# Fitting a nanobody to a C40 family peptidase

The surface this nanobody covers on its target, a C40 family peptidase, spans a helix, neighbouring strands and several loops, mixing nonpolar side chains with lysines and arginines. Every structure and binding outcome here comes from computation rather than measurement.

Target: MRQLGVPYRYGGSNPNGFDCSGLVHYSYNKAGKSVPRTTGALWDDARPVAEANLRAGDLLFFRISGKMSHVGLYIGGGRFVHAPSSGKRVTVADLQSDFYSSALIRAGRPR

Starting nanobody: QVQLQESGGGLVQPGGSLRLSCAASGTTLGLILMGWYRQAPGKERELVASILGDDITNYAESVEGRFTISRDNVKNTLYLQMNSLKPEDTAMYYCRDDLTDSWGQGTQVTVSS

Structure prediction before any mutation:
């Protein structure tokens, strides 16, 4: 079941629909690693990673609408995959775009 | 779209080793979650091993300790090192990229006593 193009679904954590942290949770579970389900818990669990040390699999935490509320999965080459919001679908985005570069709070690596 | 091509299969005696390769080409936008699957005649396709990023790995219980999944990001190649092979490992082995749900055509591994 592909991840790209899967609709955003609040509370979703499988290929029928993902929210932002649900996509992360699913991807890590497929690789046999248990991580927290929610964005806030992921933020609390992950150790900070400097942007220069990003690796595929690292988490990117974003401030959206004034608070840390969004997480994406770094895939290398300055790109990440995420489930953006209701009405959108799982997609790849450019970390260096004006919107995401200014919204990024920090990167983290699940323990 | 990513294009996947497996190689390295063959005929081997029990206890032997093989190393499978999966070369990725086309749109290789960070092969983030990849895996090896196998299908024996008359059986359903099953996950053998998966890798997230460079080093977060998972294995089917039946192969743990004997098989190792790894990747080379410079060559965009996924590997499966198979040691201590058993007749029950006989199957067609497939490489998959989970993000795009892309599959290779498979490589046959036959372990015969």
């Amino acid at each position: 079941m592909r991840q790209l193009g899967v609709p955003y679904r609040y509370g979703g954590s499988n290929p029928n629909g993902f929210d932002c942290s649900g996509l992360v949770h699913y991807s890590y579970n497929k690789a046999g690693k248990s991580v927290p389900r929610t964005t806030g818990a992921l933020w609390d669990d992950a150790r900070p990673v400097a942007e220069a040390n990003l690796r595929a699999g690292d988490l990117l935490f974003f401030r959206i609408s004034g608070k840390m509320s969004h997480v994406g999965l770094y895939i290398g080459g300055g790109r990440f995959v995420h489930a953006p919001s209701s009405g959108k679908r799982v997609t790849v985005a450019d970390l260096q775009s004006d919107f995401y570069s200014s919204a990024l709070i920090r990167a983290g690596r699940p323990r | 779209q990513v294009q996947l091509q497996e190689s390295g299969g063959g005929l081997v005696q029990p206890g032997g080793s093989l190393r499978l390769s999966c070369a990725a080409s086309g749109t290789t936008l960070g092969l983030i979650l990849m895996g090896w699957y196998r299908q024996a005649p008359g059986k359903e396709r099953e996950l053998v091993a998966s890798i997230l990023g460079d080093d977060i790995t998972n294995y089917a219980e039946s192969v743990e300790g004997r098989f190792t999944i790894s990747r080379d990001n410079v060559k965009n190649t996924l590997y499966l090192q198979m040691n201590s092979l058993k007749p029950e490992d006989t199957a067609m082995y497939y490489c998959r990229d989970d993000l795009t749900d892309s599959w290779g055509q498979g490589t046959q591994v036959t372990v015969s006593s």

Numbering is sequential along each chain, with no antibody scheme. Swaps are always in the binder, and each variant is built on the baseline, the best design so far.

## CDR loops along the target's helix and flanks

Problem: Binder I32 rests on target A56 and I75, and binder I56 on target Y28 and K33. Does I32->F + I56->M improve on the baseline?

Solution: No, predicted binding declines. No reliable pose emerges, and neither swap can be blamed alone.

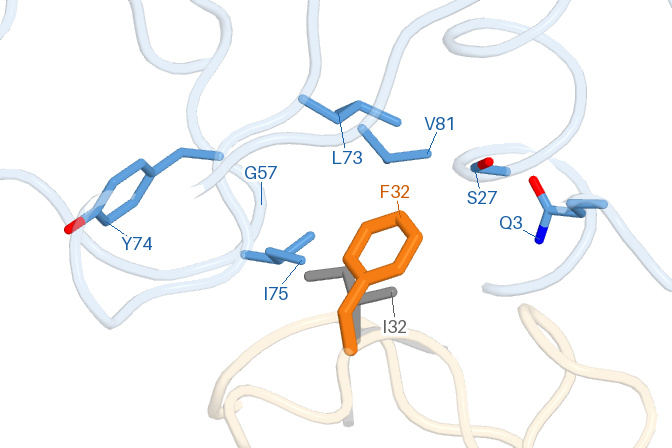
I32->F near target L73 and I75, with the old side chain gray, the new one orange and target residues blue. These views use one predicted model apiece and draw its polar contacts as dashes; the discussion ignores those that don't recur across predictions.

Problem: Binder I56 lies against target Y28 and K33, while binder T100 grazes target R2 and L4. Should I56->N + T100->F go into affinity maturation?

Solution: No, it is predicted to undermine binding. The new contacts are uncertain, though polar asparagine may be a poor partner for the tyrosine ring.

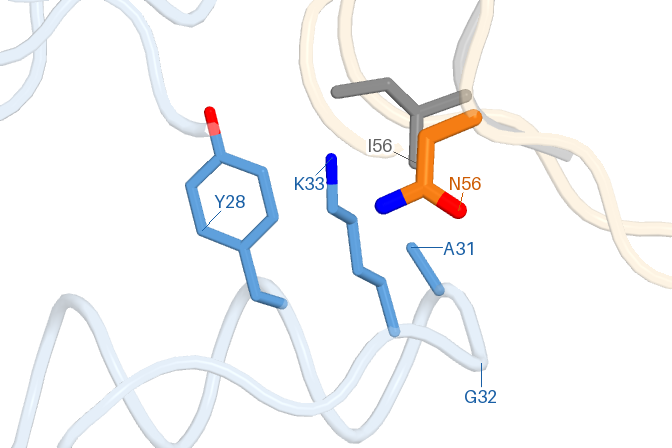
I56->N beside target Y28 and K33.

Problem: Binder L99 meets target Q3 and L4 through packing and backbone hydrogen bonds. Would I56->M + L99->F bind less well than the baseline?

Solution: Yes, less well in the model, with no dependable placement. Both methionine variants have lost, but each carries a second swap.

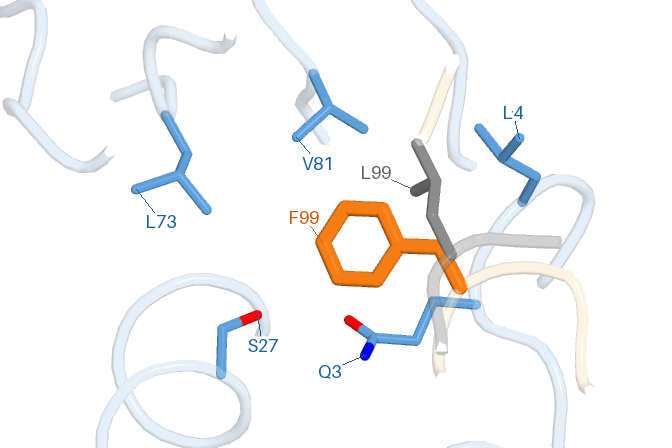
L99->F near target Q3, L4 and S27.

Problem: Binder D54 has no steady partner on the target. Does D54->T improve binding?

Solution: No, predicted binding is on a par, so the baseline stays. Threonine finds no lasting contact either, which probably explains the tie.

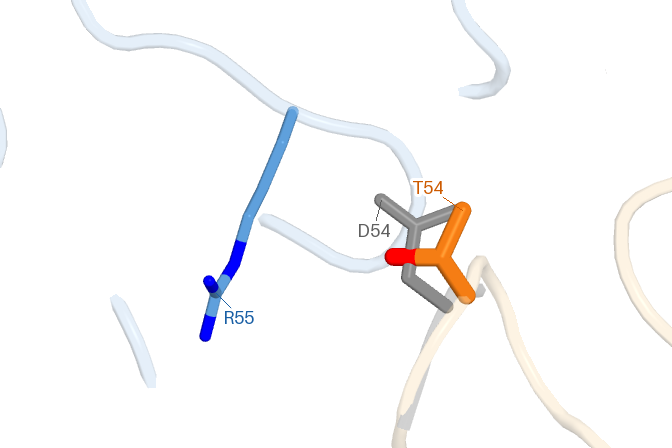
D54->T near target R55.

Problem: Binder L52 sits against target Y28 and A31, and binder D55 forms a salt bridge with target R55. Should L52->T + D55->P go forward?

Solution: No, it seems to weaken modelled binding. The pose is unresolved, but reduced nonpolar surface and the missing charge could each contribute.

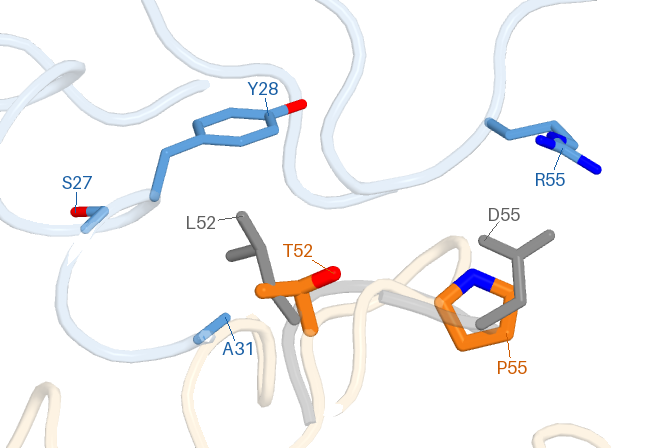
L52->T + D55->P laid onto the baseline pose, near target Y28, A31 and R55.

Problem: Binder L33 leans on S27 and K30 of the target helix. Would L33->K bind less well?

Solution: Yes, it is expected to. No trustworthy pose shows why, but replacing nonpolar packing with a positive charge beside target K30 is a plausible cause.

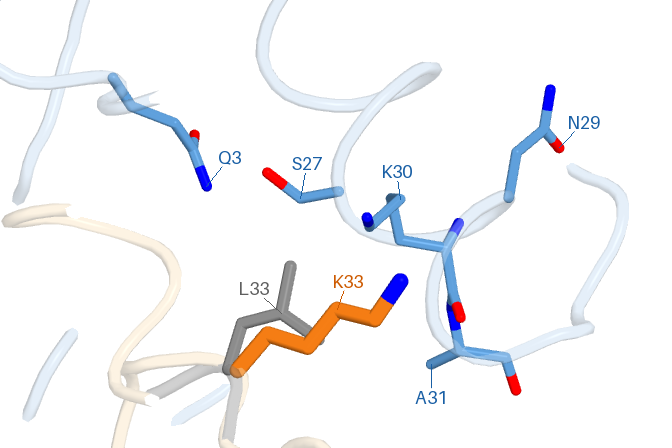
L33->K laid onto the baseline pose, near target S27 and K30.

## CDR3 beside target K30

Problem: Binder D98 hydrogen-bonds to target Q3 and makes a salt bridge with target K30. Does D98->I improve on the baseline?

Solution: Yes, predicted binding improves, and this becomes the baseline. I98 settles against target Y26 and K30, and the pose shifts. Binder L29 gains target V90 and binder L99 gains target F18 and L23, while some contacts go, including binder R96's hydrogen bond to target M1. Burying nonpolar surface apparently outweighs the lost polar bonds.

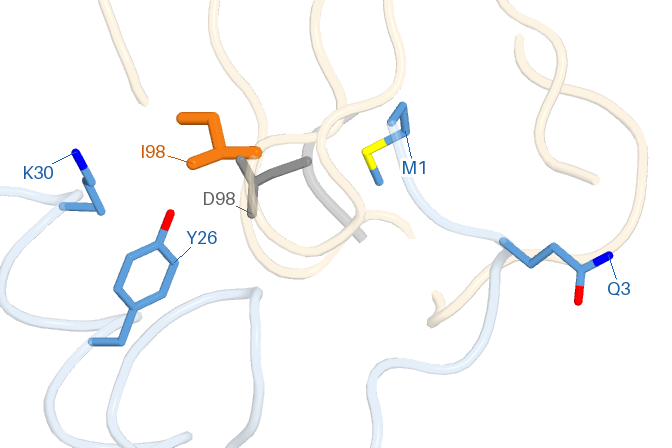
D98->I with target Q3, Y26 and K30.

Problem: Binder I98 now touches target Y26 and K30. Should I98->K go into affinity maturation?

Solution: No, predicted binding falls steeply, leaving no convincing pose. The new lysine may be repelled by target K30.

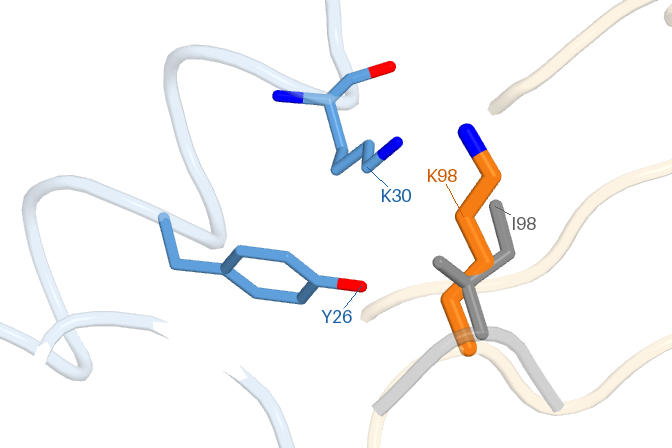
I98->K laid onto the baseline pose, beside target Y26 and K30.

## CDR2 and the target's basic loops

Problem: Binder L52 covers target S27, Y28 and A31, while binder G53 skims target A56 and G57. Would L52->V + G53->R bind less well?

Solution: Yes, far less well by prediction. Its placement is uncertain: valine may fall short of the helix, or arginine may crowd a spot near positive target residues.

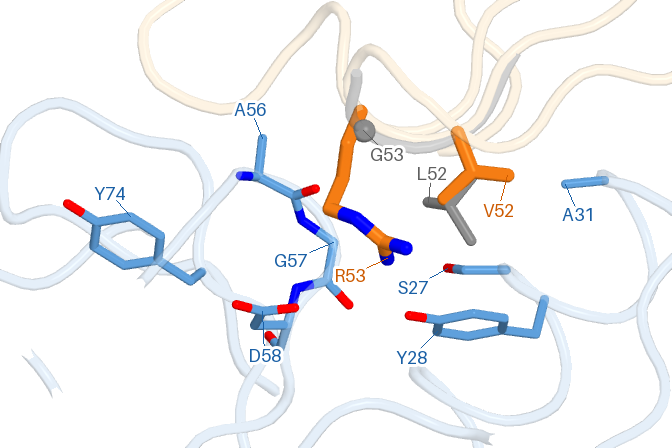
L52->V + G53->R laid onto the baseline pose, near target Y28, A56 and G57.

Problem: Binder D54 only brushes target A56, and binder D55 pairs with target R55. Does D54->P + D55->E improve binding?

Solution: Yes, computed binding improves, and both swaps join the baseline. In a shifted pose, P54 lies against target R55, G57 and R109, with a backbone hydrogen bond to R55. E55 forms salt bridges with target R47 and R109. Proline may steady the loop while glutamate extends its reach, but their contributions cannot be separated.

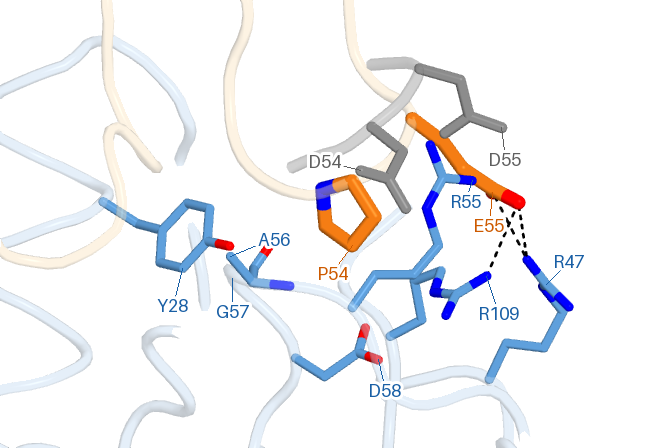
D54->P + D55->E near target R47, R55 and R109, with the old binder laid onto the new pose.

Problem: Binder I56 now contacts target K33 and R111. Should I56->W go forward?

Solution: No, it is predicted to undermine binding badly. W56 meets target G32 and K33, and binder D101 loses its salt bridge with target R2. The large ring may unsettle this particular pose.

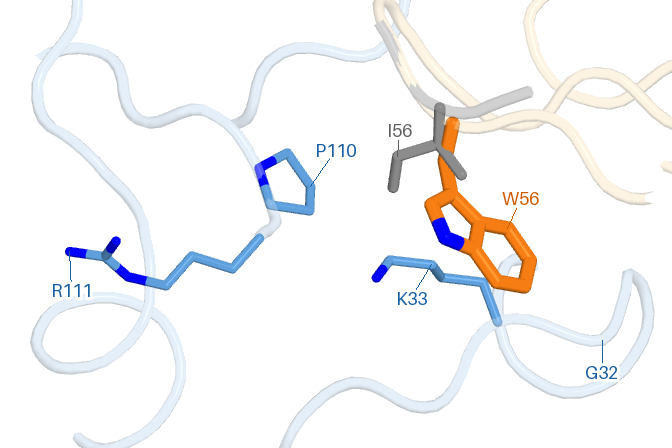
I56->W among target G32, K33 and R111.

## CDR2, CDR3 and the target's N-terminal side

Problem: Binder P54 nestles against target R55, G57 and R109, and binder L99 has a backbone hydrogen bond to target Q3. Would P54->T + L99->F bind less well?

Solution: Yes, modelled binding is far weaker, with no reliable pose. Lost rigidity in CDR2 or added bulk in CDR3 could be responsible.

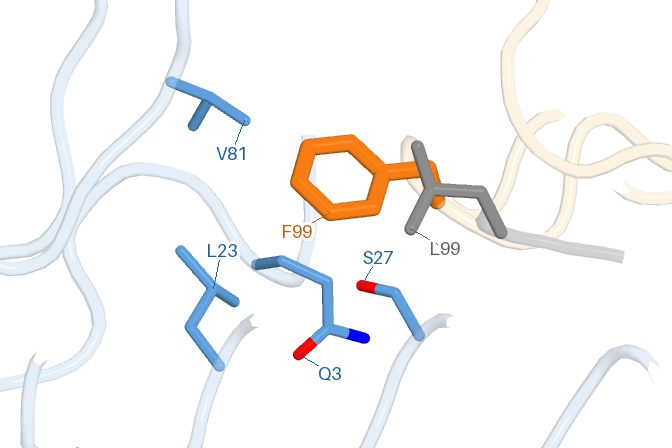
L99->F near target Q3, L23 and S27.

Problem: Binder E55 bridges to target R47 and R109. Does E55->G + L99->F improve on the baseline?

Solution: No, predicted binding declines sharply and the contacts are unresolved. Removing the acid probably hurts. All three F99 variants fare worse, which casts suspicion on that swap without isolating it.

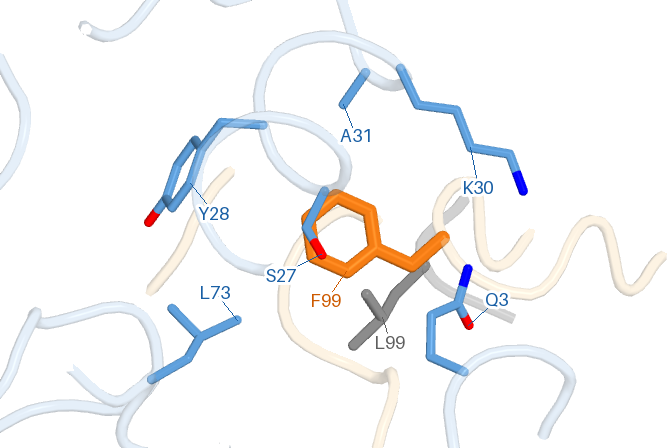
L99->F laid onto the baseline pose, near target Q3, S27 and Y28.

Problem: Binder I98 rests on target K30 and A31. Should I98->V go into affinity maturation?

Solution: No, computed binding suffers greatly, and no clear pose remains. Valine may lack the reach, though the contacts do not explain so large a loss from one carbon.

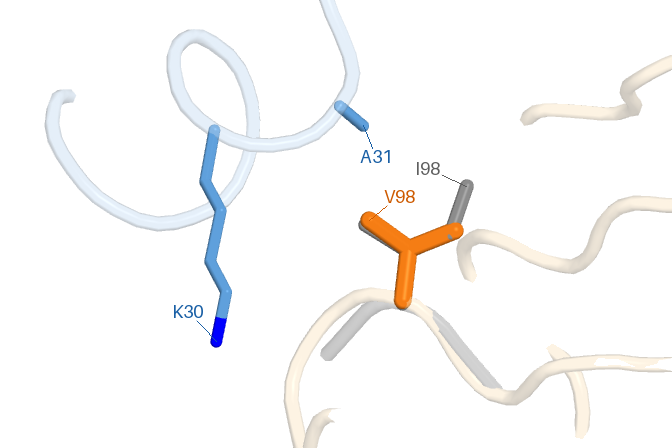
I98->V laid onto the baseline pose, beside target K30 and A31.

## The patch around target I75 and the neighbouring helix

Problem: Binder T27 grazes target L4, and binder G30 grazes target A56 and I75. Would T27->Q + G30->S bind less well?

Solution: Yes, far less well in the model. S30 hydrogen-bonds to the backbone of target I75, and Q27 hardly reaches target Q3. CDR2 gains contacts while binder I32 and L33 each lose one, a trade that does not clearly explain the drop.

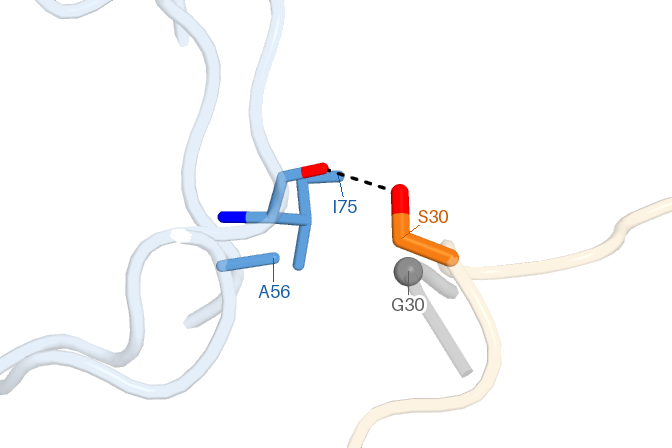
G30->S beside target A56 and I75.

Problem: Binder I32 sits on target A56, G57 and L73. Does I32->L improve binding?

Solution: Yes, predicted binding improves, giving a new baseline. L32 covers target A56, L73 and I75. The pose shifts, trading some contacts away as binder L33 and S50 regain target K30. Leucine's different branching probably suits this nonpolar patch.

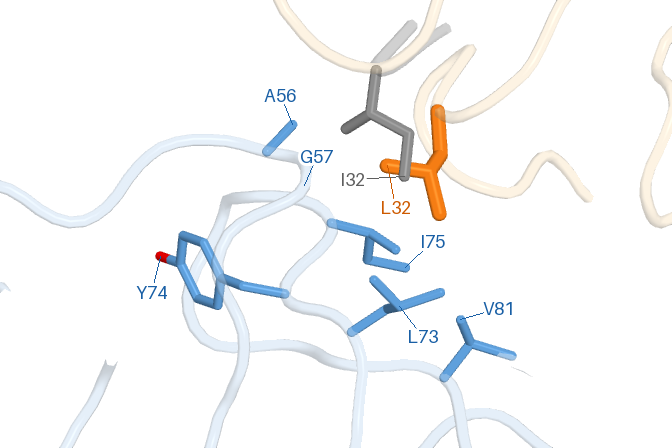
I32->L with target A56, L73 and I75.

Problem: Binder I56 again lies on target Y28 and K33, and binder T100 on target L4. Should I56->W + T100->A go forward?

Solution: Yes, it is predicted to boost binding, and both swaps enter the baseline. W56 keeps both partners, A100 brushes target Q3, and binder I98 loses target K30. Unlike the earlier tryptophan, this one reaches target Y28. The changed pose, the alanine or both may explain the reversal.

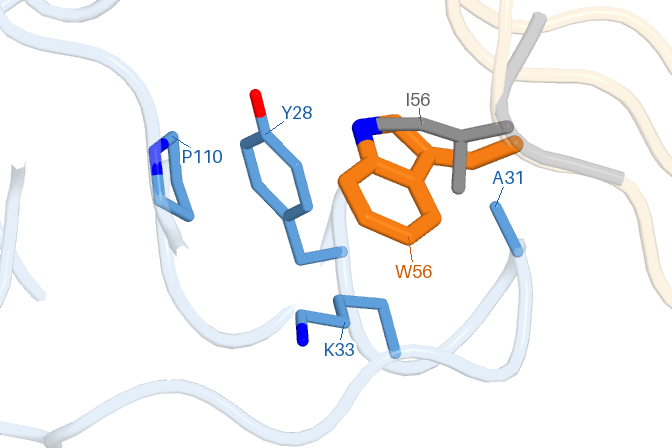
I56->W beside target Y28 and K33.

Problem: Binder L32 touches target A56, L73 and I75. Would L32->F bind less well?

Solution: No, it is expected to bind about as well, and the baseline keeps leucine. F32 adds target G57, and binder I98 regains target K30. The patch seems to accept a ring without rewarding it.

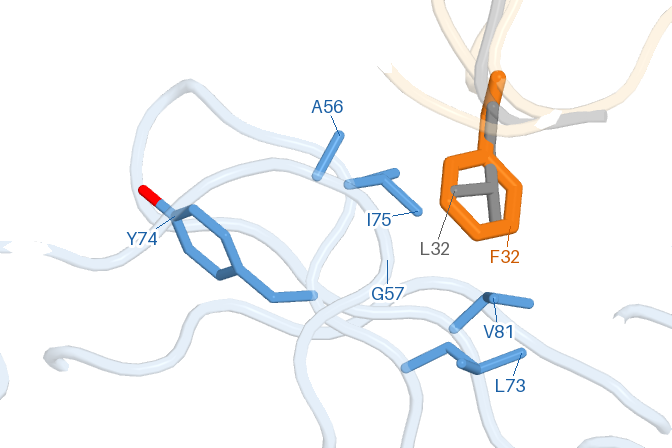
L32->F with target A56, G57, L73 and I75.

## The whole interface

The best design carries I32->L + D54->P + D55->E + I56->W + D98->I + T100->A. It is predicted to bind far better than the start, with a confidently modelled interface.

Final nanobody: QVQLQESGGGLVQPGGSLRLSCAASGTTLGLLLMGWYRQAPGKERELVASILGPEWTNYAESVEGRFTISRDNVKNTLYLQMNSLKPEDTAMYYCRDILADSWGQGTQVTVSS

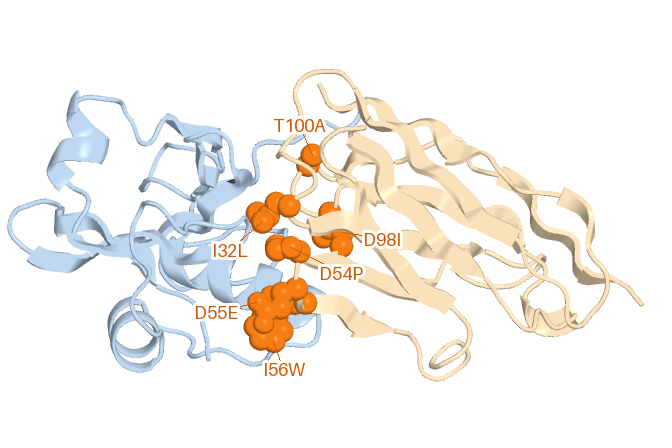
The final complex, with the target pale blue, the binder pale orange and side chains that differ from the start as orange spheres.

The predictions favor well-fitted nonpolar side chains. Binder position 32 takes leucine, or about equally phenylalanine, against target A56, L73 and I75. Binder L33, L52 and L99 cover the target helix, supported by binder N58 and a hydrogen bond from binder S50 to the backbone of target K30. At binder 98, isoleucine beats aspartate, lysine and valine, although it ends without a steady contact.

Toward the basic loops, they favor binder P54 together with acidic E55 at target R55, while binder D101 pairs with target R2. Binder W56 is favored only in context, alongside A100 and lying against target Y28 and K33.

They argue against lysine at binder 33 or 98, near target K30. Less certainly, because these swaps come in pairs, they disfavor shrinking binder 52, methionine or asparagine at 56, phenylalanine at 99, and Q27 with S30.